The binder covers a patch of helices and loops on a DJ-1/PfpI domain-containing protein from Candidatus Micrarchaeum sp., where aromatic side chains lie among basic and polar ones. All structures and binding changes described here come from computation rather than laboratory measurement.

Target sequence: MKVLVFIPPNDFKDESLEMVKMFFDRWKVENKLTSYSKKDCVGYHGATYTPDINTNRVDPSDYDGIVLIDGKGVDTYKLYEFRPLLDLIMQFNNSGKLICAIGNATKIVARANIIKGKKIAKPEEEETRRAVVLFHGVPAEEGYAISDNIATISSYESIEQAMPEVLERIGVK

Starting sequence of the 63-residue minibinder: QNFTREEVIDKLKKYIEMAKEGKAGELTAEVLEDIKENVEEAEDDKEIADYYEMFYDEVEENQ

A model of the two together, with the target as the first chain:
């Protein structure tokens, strides 16, 4: 099992990334960082990571899915309009591979037009909630929701509850 | 029709100046500078086109 972790170039939520990495380490899930470029990405609290590969160079056949990290950088870089990321998400979805989005990163998955009829956790941000409705997702009240291969998590506070179920459903033991 | 690396960089330079004056769309001058650096370092025409698409609609609307 090898999973991509997409982080915004700036203002990604450090807590979300830290929790995801902790779970992947605990579950022994190999993972690689990706972003729209190869430059260092800096979180809200100053965590700095250099992506392993920029998203437009990813071969989707090398990976079993993607986790999308939230933050203001989703909006400032308009990552929900970054075609290579949307194309990658659609390719993973077509293969039934994991797509996991946290918080406002959910709007990237909505803009990939794959959430119609899927149960989607409500993020705190109103614009992202509107995108879920606009793209015909089914809003859920829970802190996370899993519909087929698509997992959504309302905020980093729900990652601990969500990740074991997400990983078991896609065949991680 | 794909633009060359130089053509996309020239468009970005112009749009960055517009953004500094508050005359560009939603992308800030800082973000546009980051896009320009990635176009400068792009490996092929596909990558250049990918980055151009991030600001393409704003350029077309200003014509």

The target's loops present Y36, S37, K39, N54, N56, R57, K78 and F82, and its helices add T76, Y77, E81, R83 and P84. The binder meets this surface with its second and third helices and adjoining loops. Every replacement is in the binder, and each variant is built on and compared with the best design so far, called the incumbent.

Predicted affinity following K14E/N38F turns out much lower. Binder K14, in the first helix, has no stable contact with the target, whereas N38, in the second, hydrogen bonds to target Y36. The variant cannot be placed reliably. Phenylalanine's inability to keep that bond is a plausible cause, although the charge reversal at position 14 may contribute.

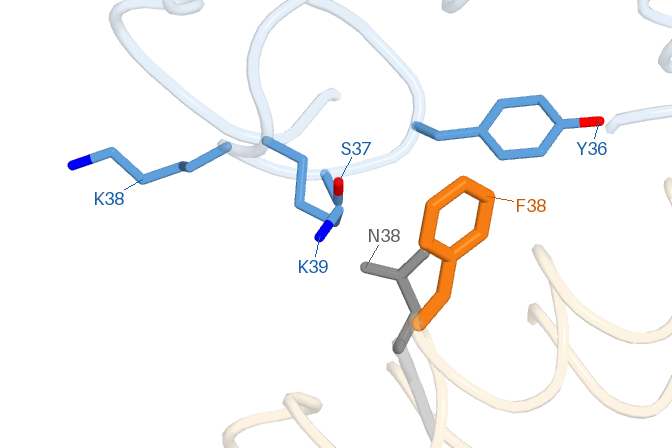
N38F beside target Y36, S37, K38 and K39, with the old side chain in gray, the new one in orange and the target's residues in blue. Throughout, dashed lines are the polar contacts of just the one model drawn; a bond that most other predictions lack is treated as absent in the text.

Against the incumbent, E26Y/Y51M is modelled as far weaker. The binder's loop residue E26 rests against target K78 in a salt bridge, while Y51, in the third helix, lies against target Y36 and hydrogen bonds to its backbone. The replacements remove a charge, a ring and a hydroxyl from these contacts, and no dependable binding geometry emerges.

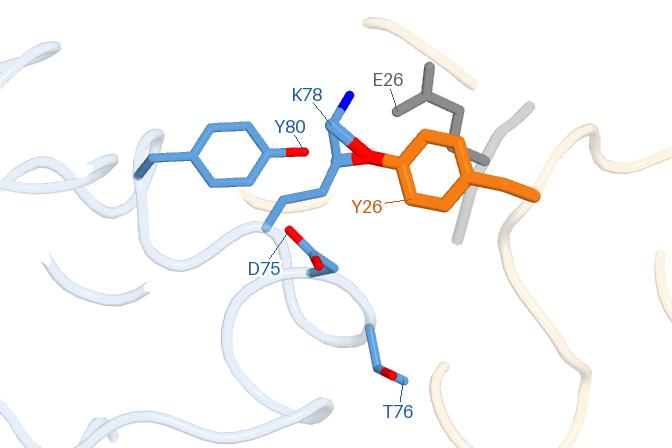
E26Y with target D75, T76, K78 and Y80.

The computed affinity of D34N/D50Y comes out well behind the incumbent's. Binder D34, in the second helix, touches and hydrogen bonds to target Y77, and D50, in the third, sits against target P84. Asparagine gives up the charge at one site and tyrosine may crowd the other, but the variant's placement is too uncertain to tell which matters.

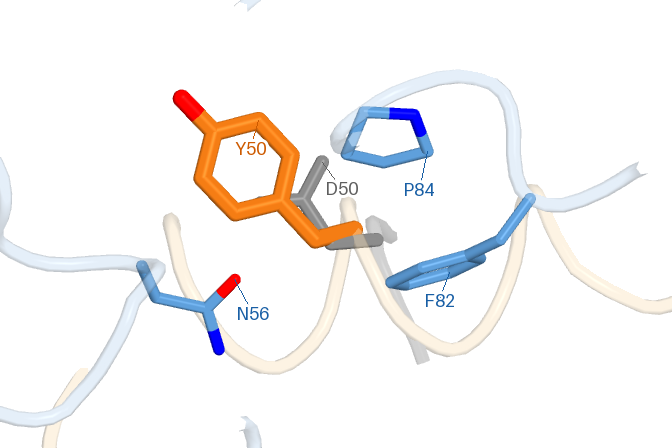
D50Y with target N56, F82 and P84.

The expected affinity of D34L/E47R probably sinks far below the incumbent's. Leucine cannot reproduce the bond from binder D34 to target Y77. Binder E47, in the third helix, lies against target N56 and pairs with R57, so arginine would confront a like charge. Either could explain why the variant finds no well-defined position.

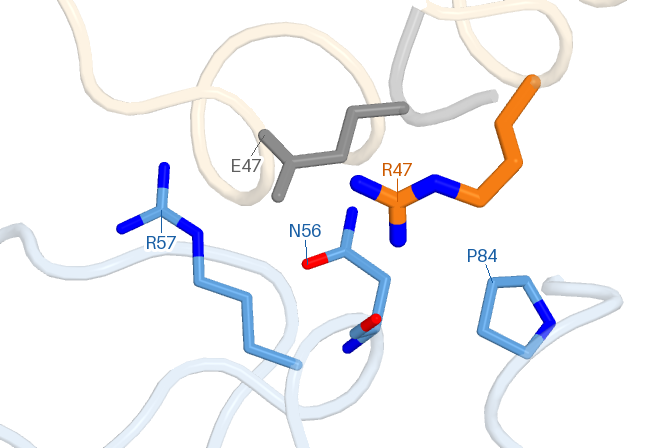
E47R with target N56, R57 and P84, the variant laid onto the earlier design's pose.

With Y51F/E58L, predicted affinity is lower. Phenylalanine keeps the ring of binder Y51 but lacks the hydroxyl suited to bonding with the backbone of target Y36. Binder E58, further along the third helix, only grazes target K78. The new complex is uncertain, and the hydroxyl is the likelier loss, though it is not tested alone.

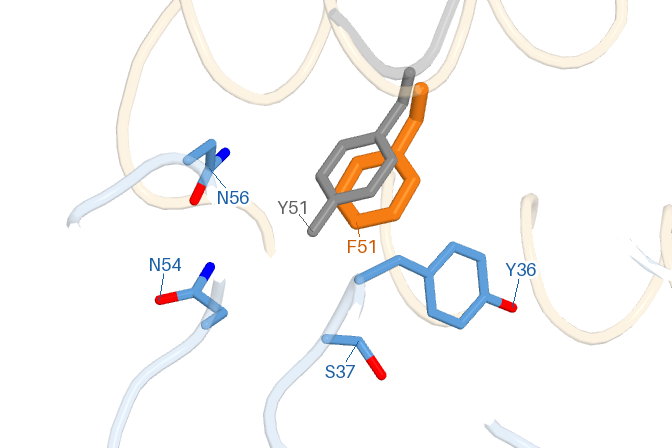
Y51F with target Y36, S37, N54 and N56.

N38K/Y51F is predicted to be much weaker than the incumbent. Binder N38 and Y51 both hydrogen bond to target Y36, and the variant, which has no trustworthy placement, disturbs both. The new lysine also brings positive charge near target K39, which may explain a larger decline than with Y51F/E58L.

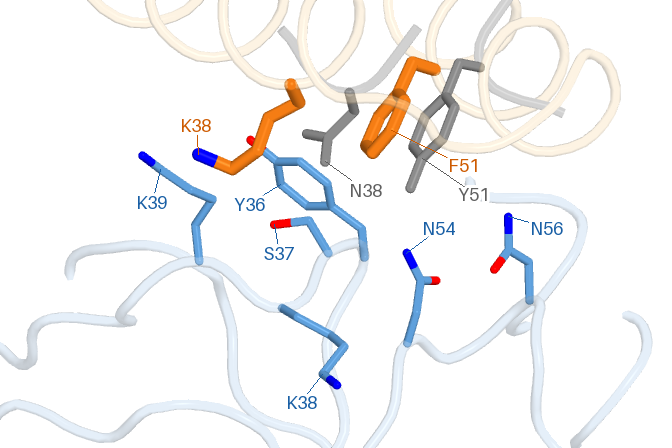
N38K/Y51F with target Y36, S37, K38, K39, N54 and N56.

In modelled affinity, E26N/E37L comes out behind the incumbent. Binder E26 forms a salt bridge with target K78, and E37, in the second helix, forms one with target K39. Neither neutral replacement can sustain such a pair. The binding mode becomes unclear, consistent with these lysines favoring acidic partners.

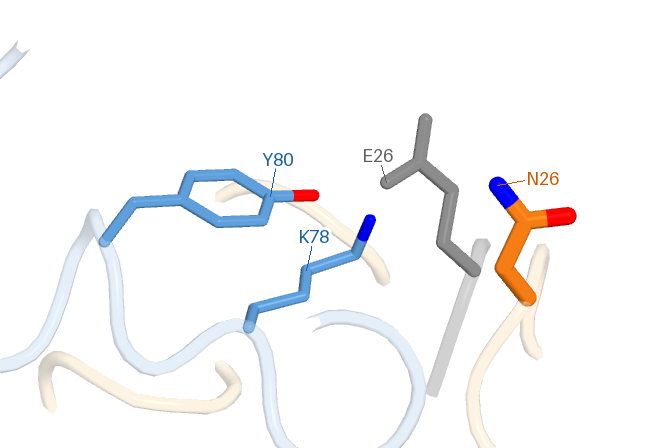
E26N with target K78 and Y80.

The computed affinity of I35Q/E47L probably falls well below the incumbent's. Binder I35, in the second helix, only brushes target Y36, while E47 is paired with target R57. Leucine offers that arginine no charge, and glutamine puts a polar group at a formerly hydrophobic position. No reliable complex is available to separate these effects.

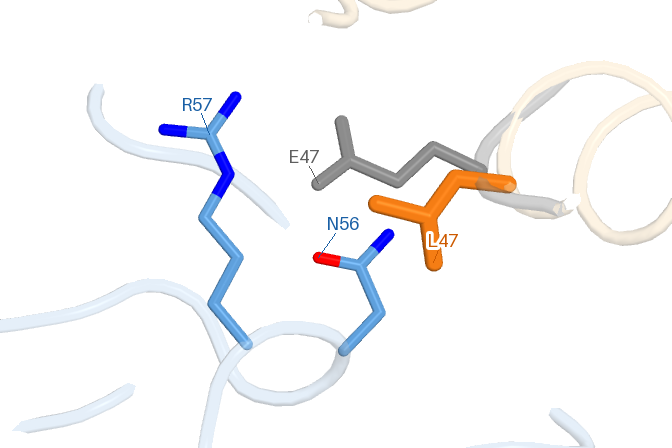
E47L with target N56 and R57, the variant laid onto the earlier design's pose.

After E47Q/D50H, expected affinity turns out far lower. Glutamine preserves the size of binder E47 without its charge, and histidine sets a ring where D50 meets target P84. The variant again lacks a settled position. Arginine, leucine and glutamine at 47 have all accompanied large declines, suggesting that target R57 needs an acid, although each came with another replacement.

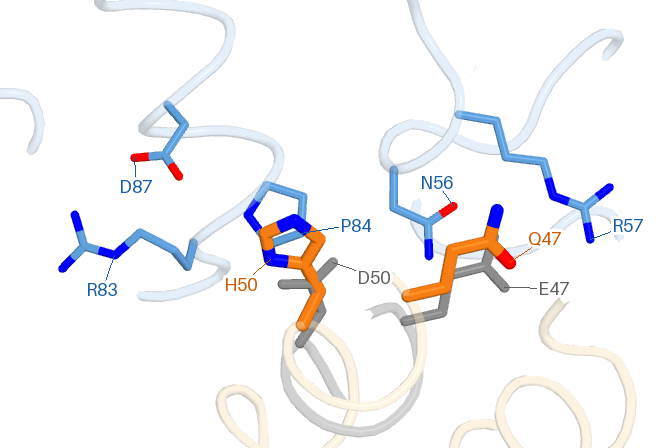
E47Q/D50H with target N56, R57, R83, P84 and D87.

Relative to the incumbent, I35W/E53D is computed to be weaker. Tryptophan turns the glancing contact of binder I35 with target Y36 into real packing, while the shorter D53, in the third helix, loses a faint contact with target R83. Elsewhere, binder L27 leaves target K78, and D34 and N38 lose their hydrogen bonds to target Y77 and Y36. The large ring may gain its contact by displacing its neighbors.

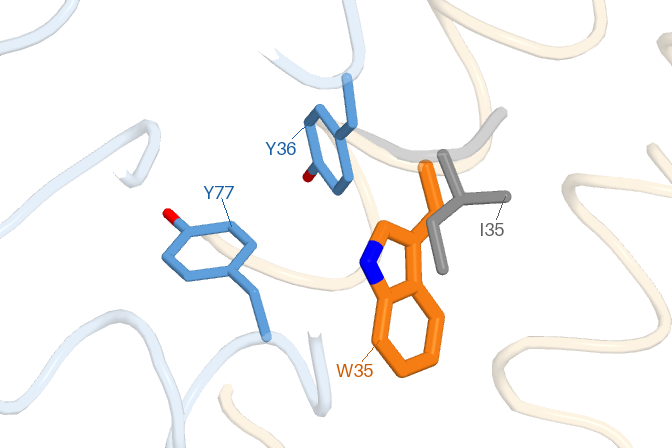
I35W with target Y36 and Y77.

The predicted affinity of D34P/E41Q comes out far behind the incumbent's. Proline cannot make the bond from binder D34 to target Y77 and is liable to distort the second helix. Glutamine removes the charge with which binder E41, in the same helix, pairs with target K39. The variant has no credible placement, and either replacement could be responsible.

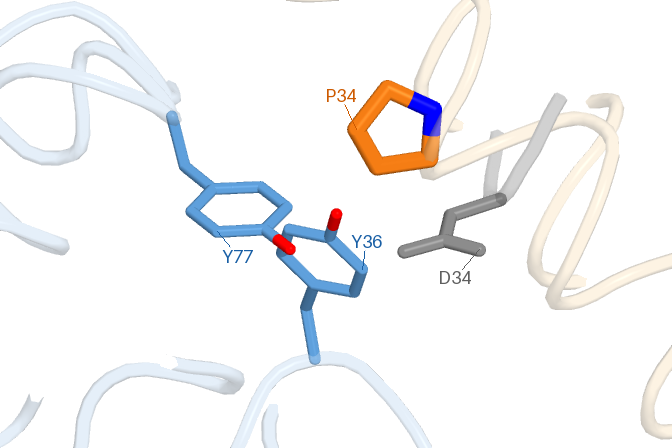
D34P with target Y36 and Y77.

The modelled affinity of L27Y/Y56K probably rises above the incumbent's. In the binder's loop, L27 rests on target K78, whereas tyrosine reaches both K78 and Y77, a ring being well suited to lie against a lysine chain and another aromatic. Binder Y51 also gains a hydrogen bond to target N54. Binder position 56, in the third helix, makes no lasting contact before or after, so Y27 is the likelier source of the gain. Both replacements are carried forward.

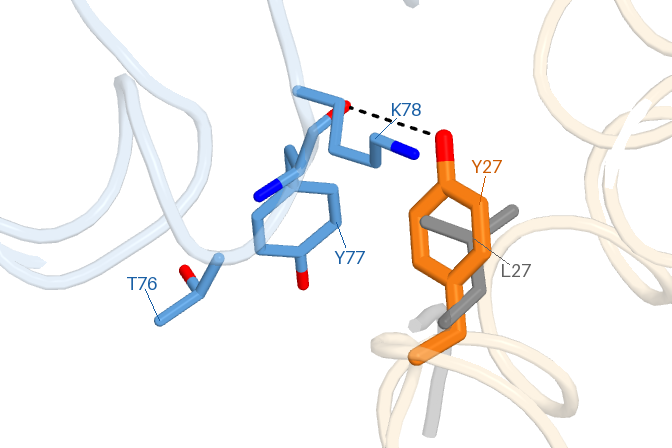
L27Y with target T76, Y77 and K78.

Following D50N/E61F, predicted affinity turns out higher. Binder N50 keeps the aspartate's packing against target P84 and adds a hydrogen bond to target N56. An amide of nearly the same size can donate as well as accept hydrogen bonds, which may suit this site. Position 61, late in the binder's third helix, has no stable target contact in either form, though an indirect effect remains possible. This variant becomes the incumbent.

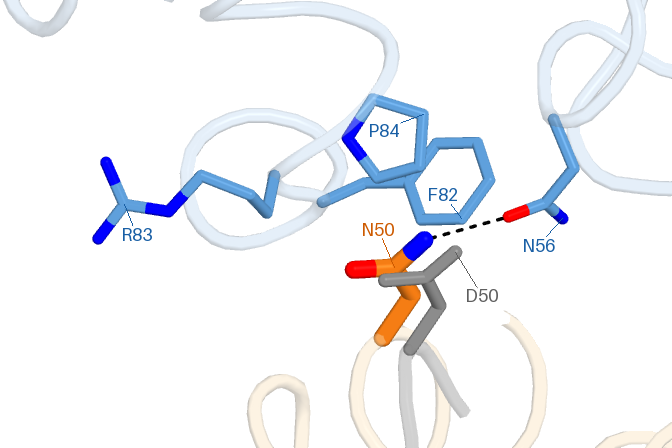
D50N with target N56, F82, R83 and P84.

I35M/N38D and the incumbent are predicted to be about equivalent. Binder I35 by now packs against target Y36, and methionine moves that contact to Y77. Binder N38 hydrogen bonds to target Y36 and K39, whereas D38 bonds to Y36 and S37, packs against Y36 and forms a salt bridge with K39. That lysine also gains salt bridges from binder D34 and E37 and a backbone hydrogen bond from D34, but loses E41, while D34 releases target Y36. The exchanges appear to cancel, and the incumbent stays.

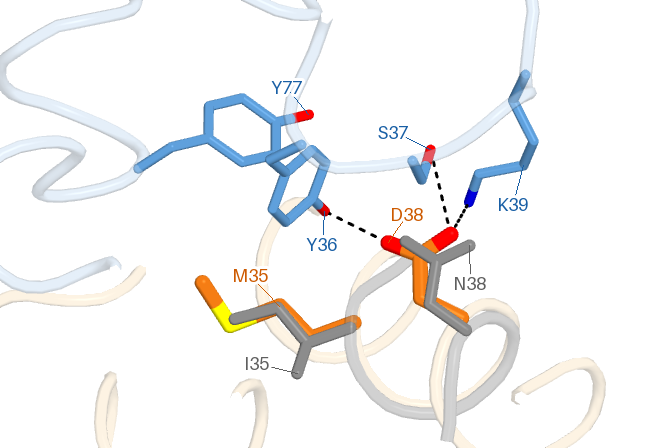
I35M/N38D with target Y36, S37, K39 and Y77.

Set against the incumbent, E37A/E47Q comes out behind in computed affinity. Alanine loses the contact of binder E37 with target K39, and Q47 trades packing on target N56 and the salt bridge with R57 for a hydrogen bond to the N56 backbone. The binder shifts, bringing its E30, V31 and D34 against target K39, T76 and Y36 respectively, while D34 and N38 lose their hydrogen bonds to Y36 and N38 its bond to K39. The two acids seem to help hold the binder in register.

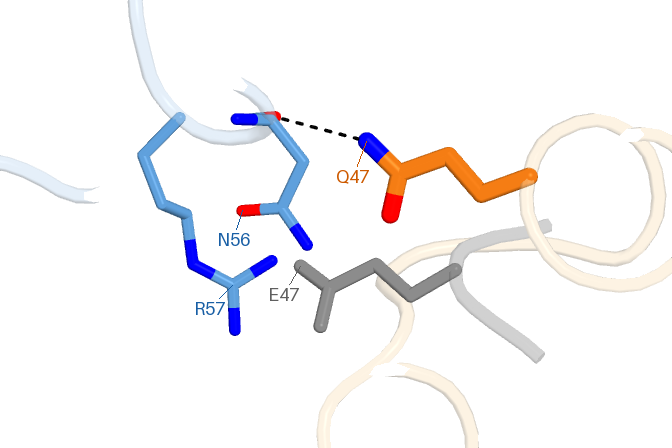
E47Q with target N56 and R57.

The expected affinity of N50D/M54L probably drops far below the incumbent's. The restored binder D50 still touches target P84 but loses the hydrogen bond to target N56. In the third helix, L54 packs against target Y36 and F82 as methionine does. Binder Y51 loses its bond to target N54, and E37 replaces E41 in pairing with target K39. The lost hydrogen bonds may explain part of the decline, and branched leucine may fit the rings less well than flexible methionine.

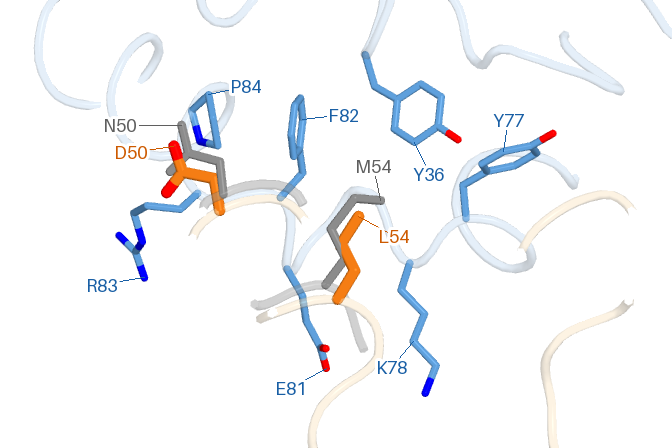
N50D/M54L with target Y36, Y77, K78, E81, F82, R83 and P84.

Modelled affinity following I48V/V59G turns out higher. Both positions lie in the binder's third helix, and neither has a persistent target contact before or after. Elsewhere, binder D34 gains a backbone hydrogen bond and a salt bridge with target K39, and E37 also pairs with it, while E41 and E58 lose salt bridges to target K39 and K78. The smaller side chains may let the helices settle differently, but the contacts do not clearly explain the gain. Both replacements are retained.

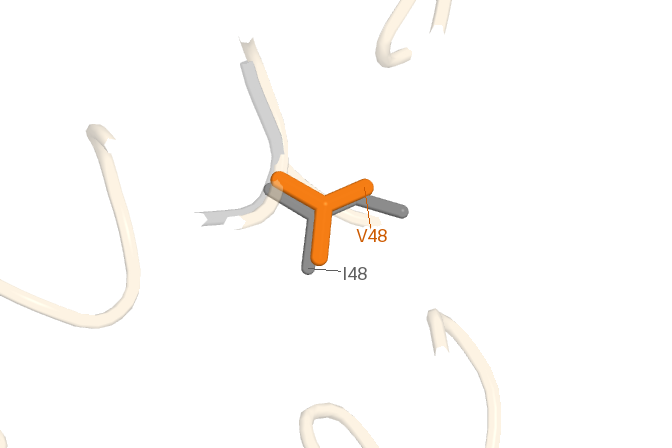
I48V, with no target residue close enough to be drawn.

The best design overall carries L27Y/I48V/D50N/Y56K/V59G/E61F. Its interface is modelled with confidence, and it is predicted to bind much more strongly than the starting design.

Final sequence: QNFTREEVIDKLKKYIEMAKEGKAGEYTAEVLEDIKENVEEAEDDKEVANYYEMFKDEGEFNQ

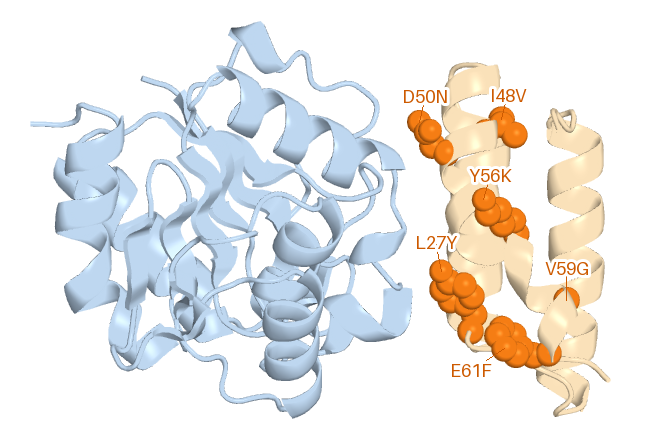
The whole final complex, with the target in pale blue, the binder in pale orange and the side chains that differ from the start as orange spheres.

For this target, the predictions favor aromatic and hydrophobic packing surrounded by acids, though the paired replacements leave each position's share an inference. Binder Y51 and M54 cover target Y36 and F82, with Y51 also hydrogen bonding to N54, N56 and the Y36 backbone. Binder I35 adds packing on target Y36, V31 on Y77, and Y27 across Y77 and K78. The target's basic residues are best met by carboxylates, with binder E26 facing K78, D34 and E37 facing K39, E43 and E47 facing R57, and E53 facing R83. Small polar side chains suit the remaining sites: asparagine at binder position 50, against target N56 and P84, and asparagine at 38, or aspartate as tried alongside M35.

The predictions disfavor neutralizing or reversing the acids at binder positions 26, 34, 37 and 47, removing the Y51 hydroxyl, placing large side chains at 38 or 50, and introducing tryptophan at 35 or proline at 34. They also favor keeping methionine at 54, since the leucine variant is computed to bind far more weakly despite touching the same target rings.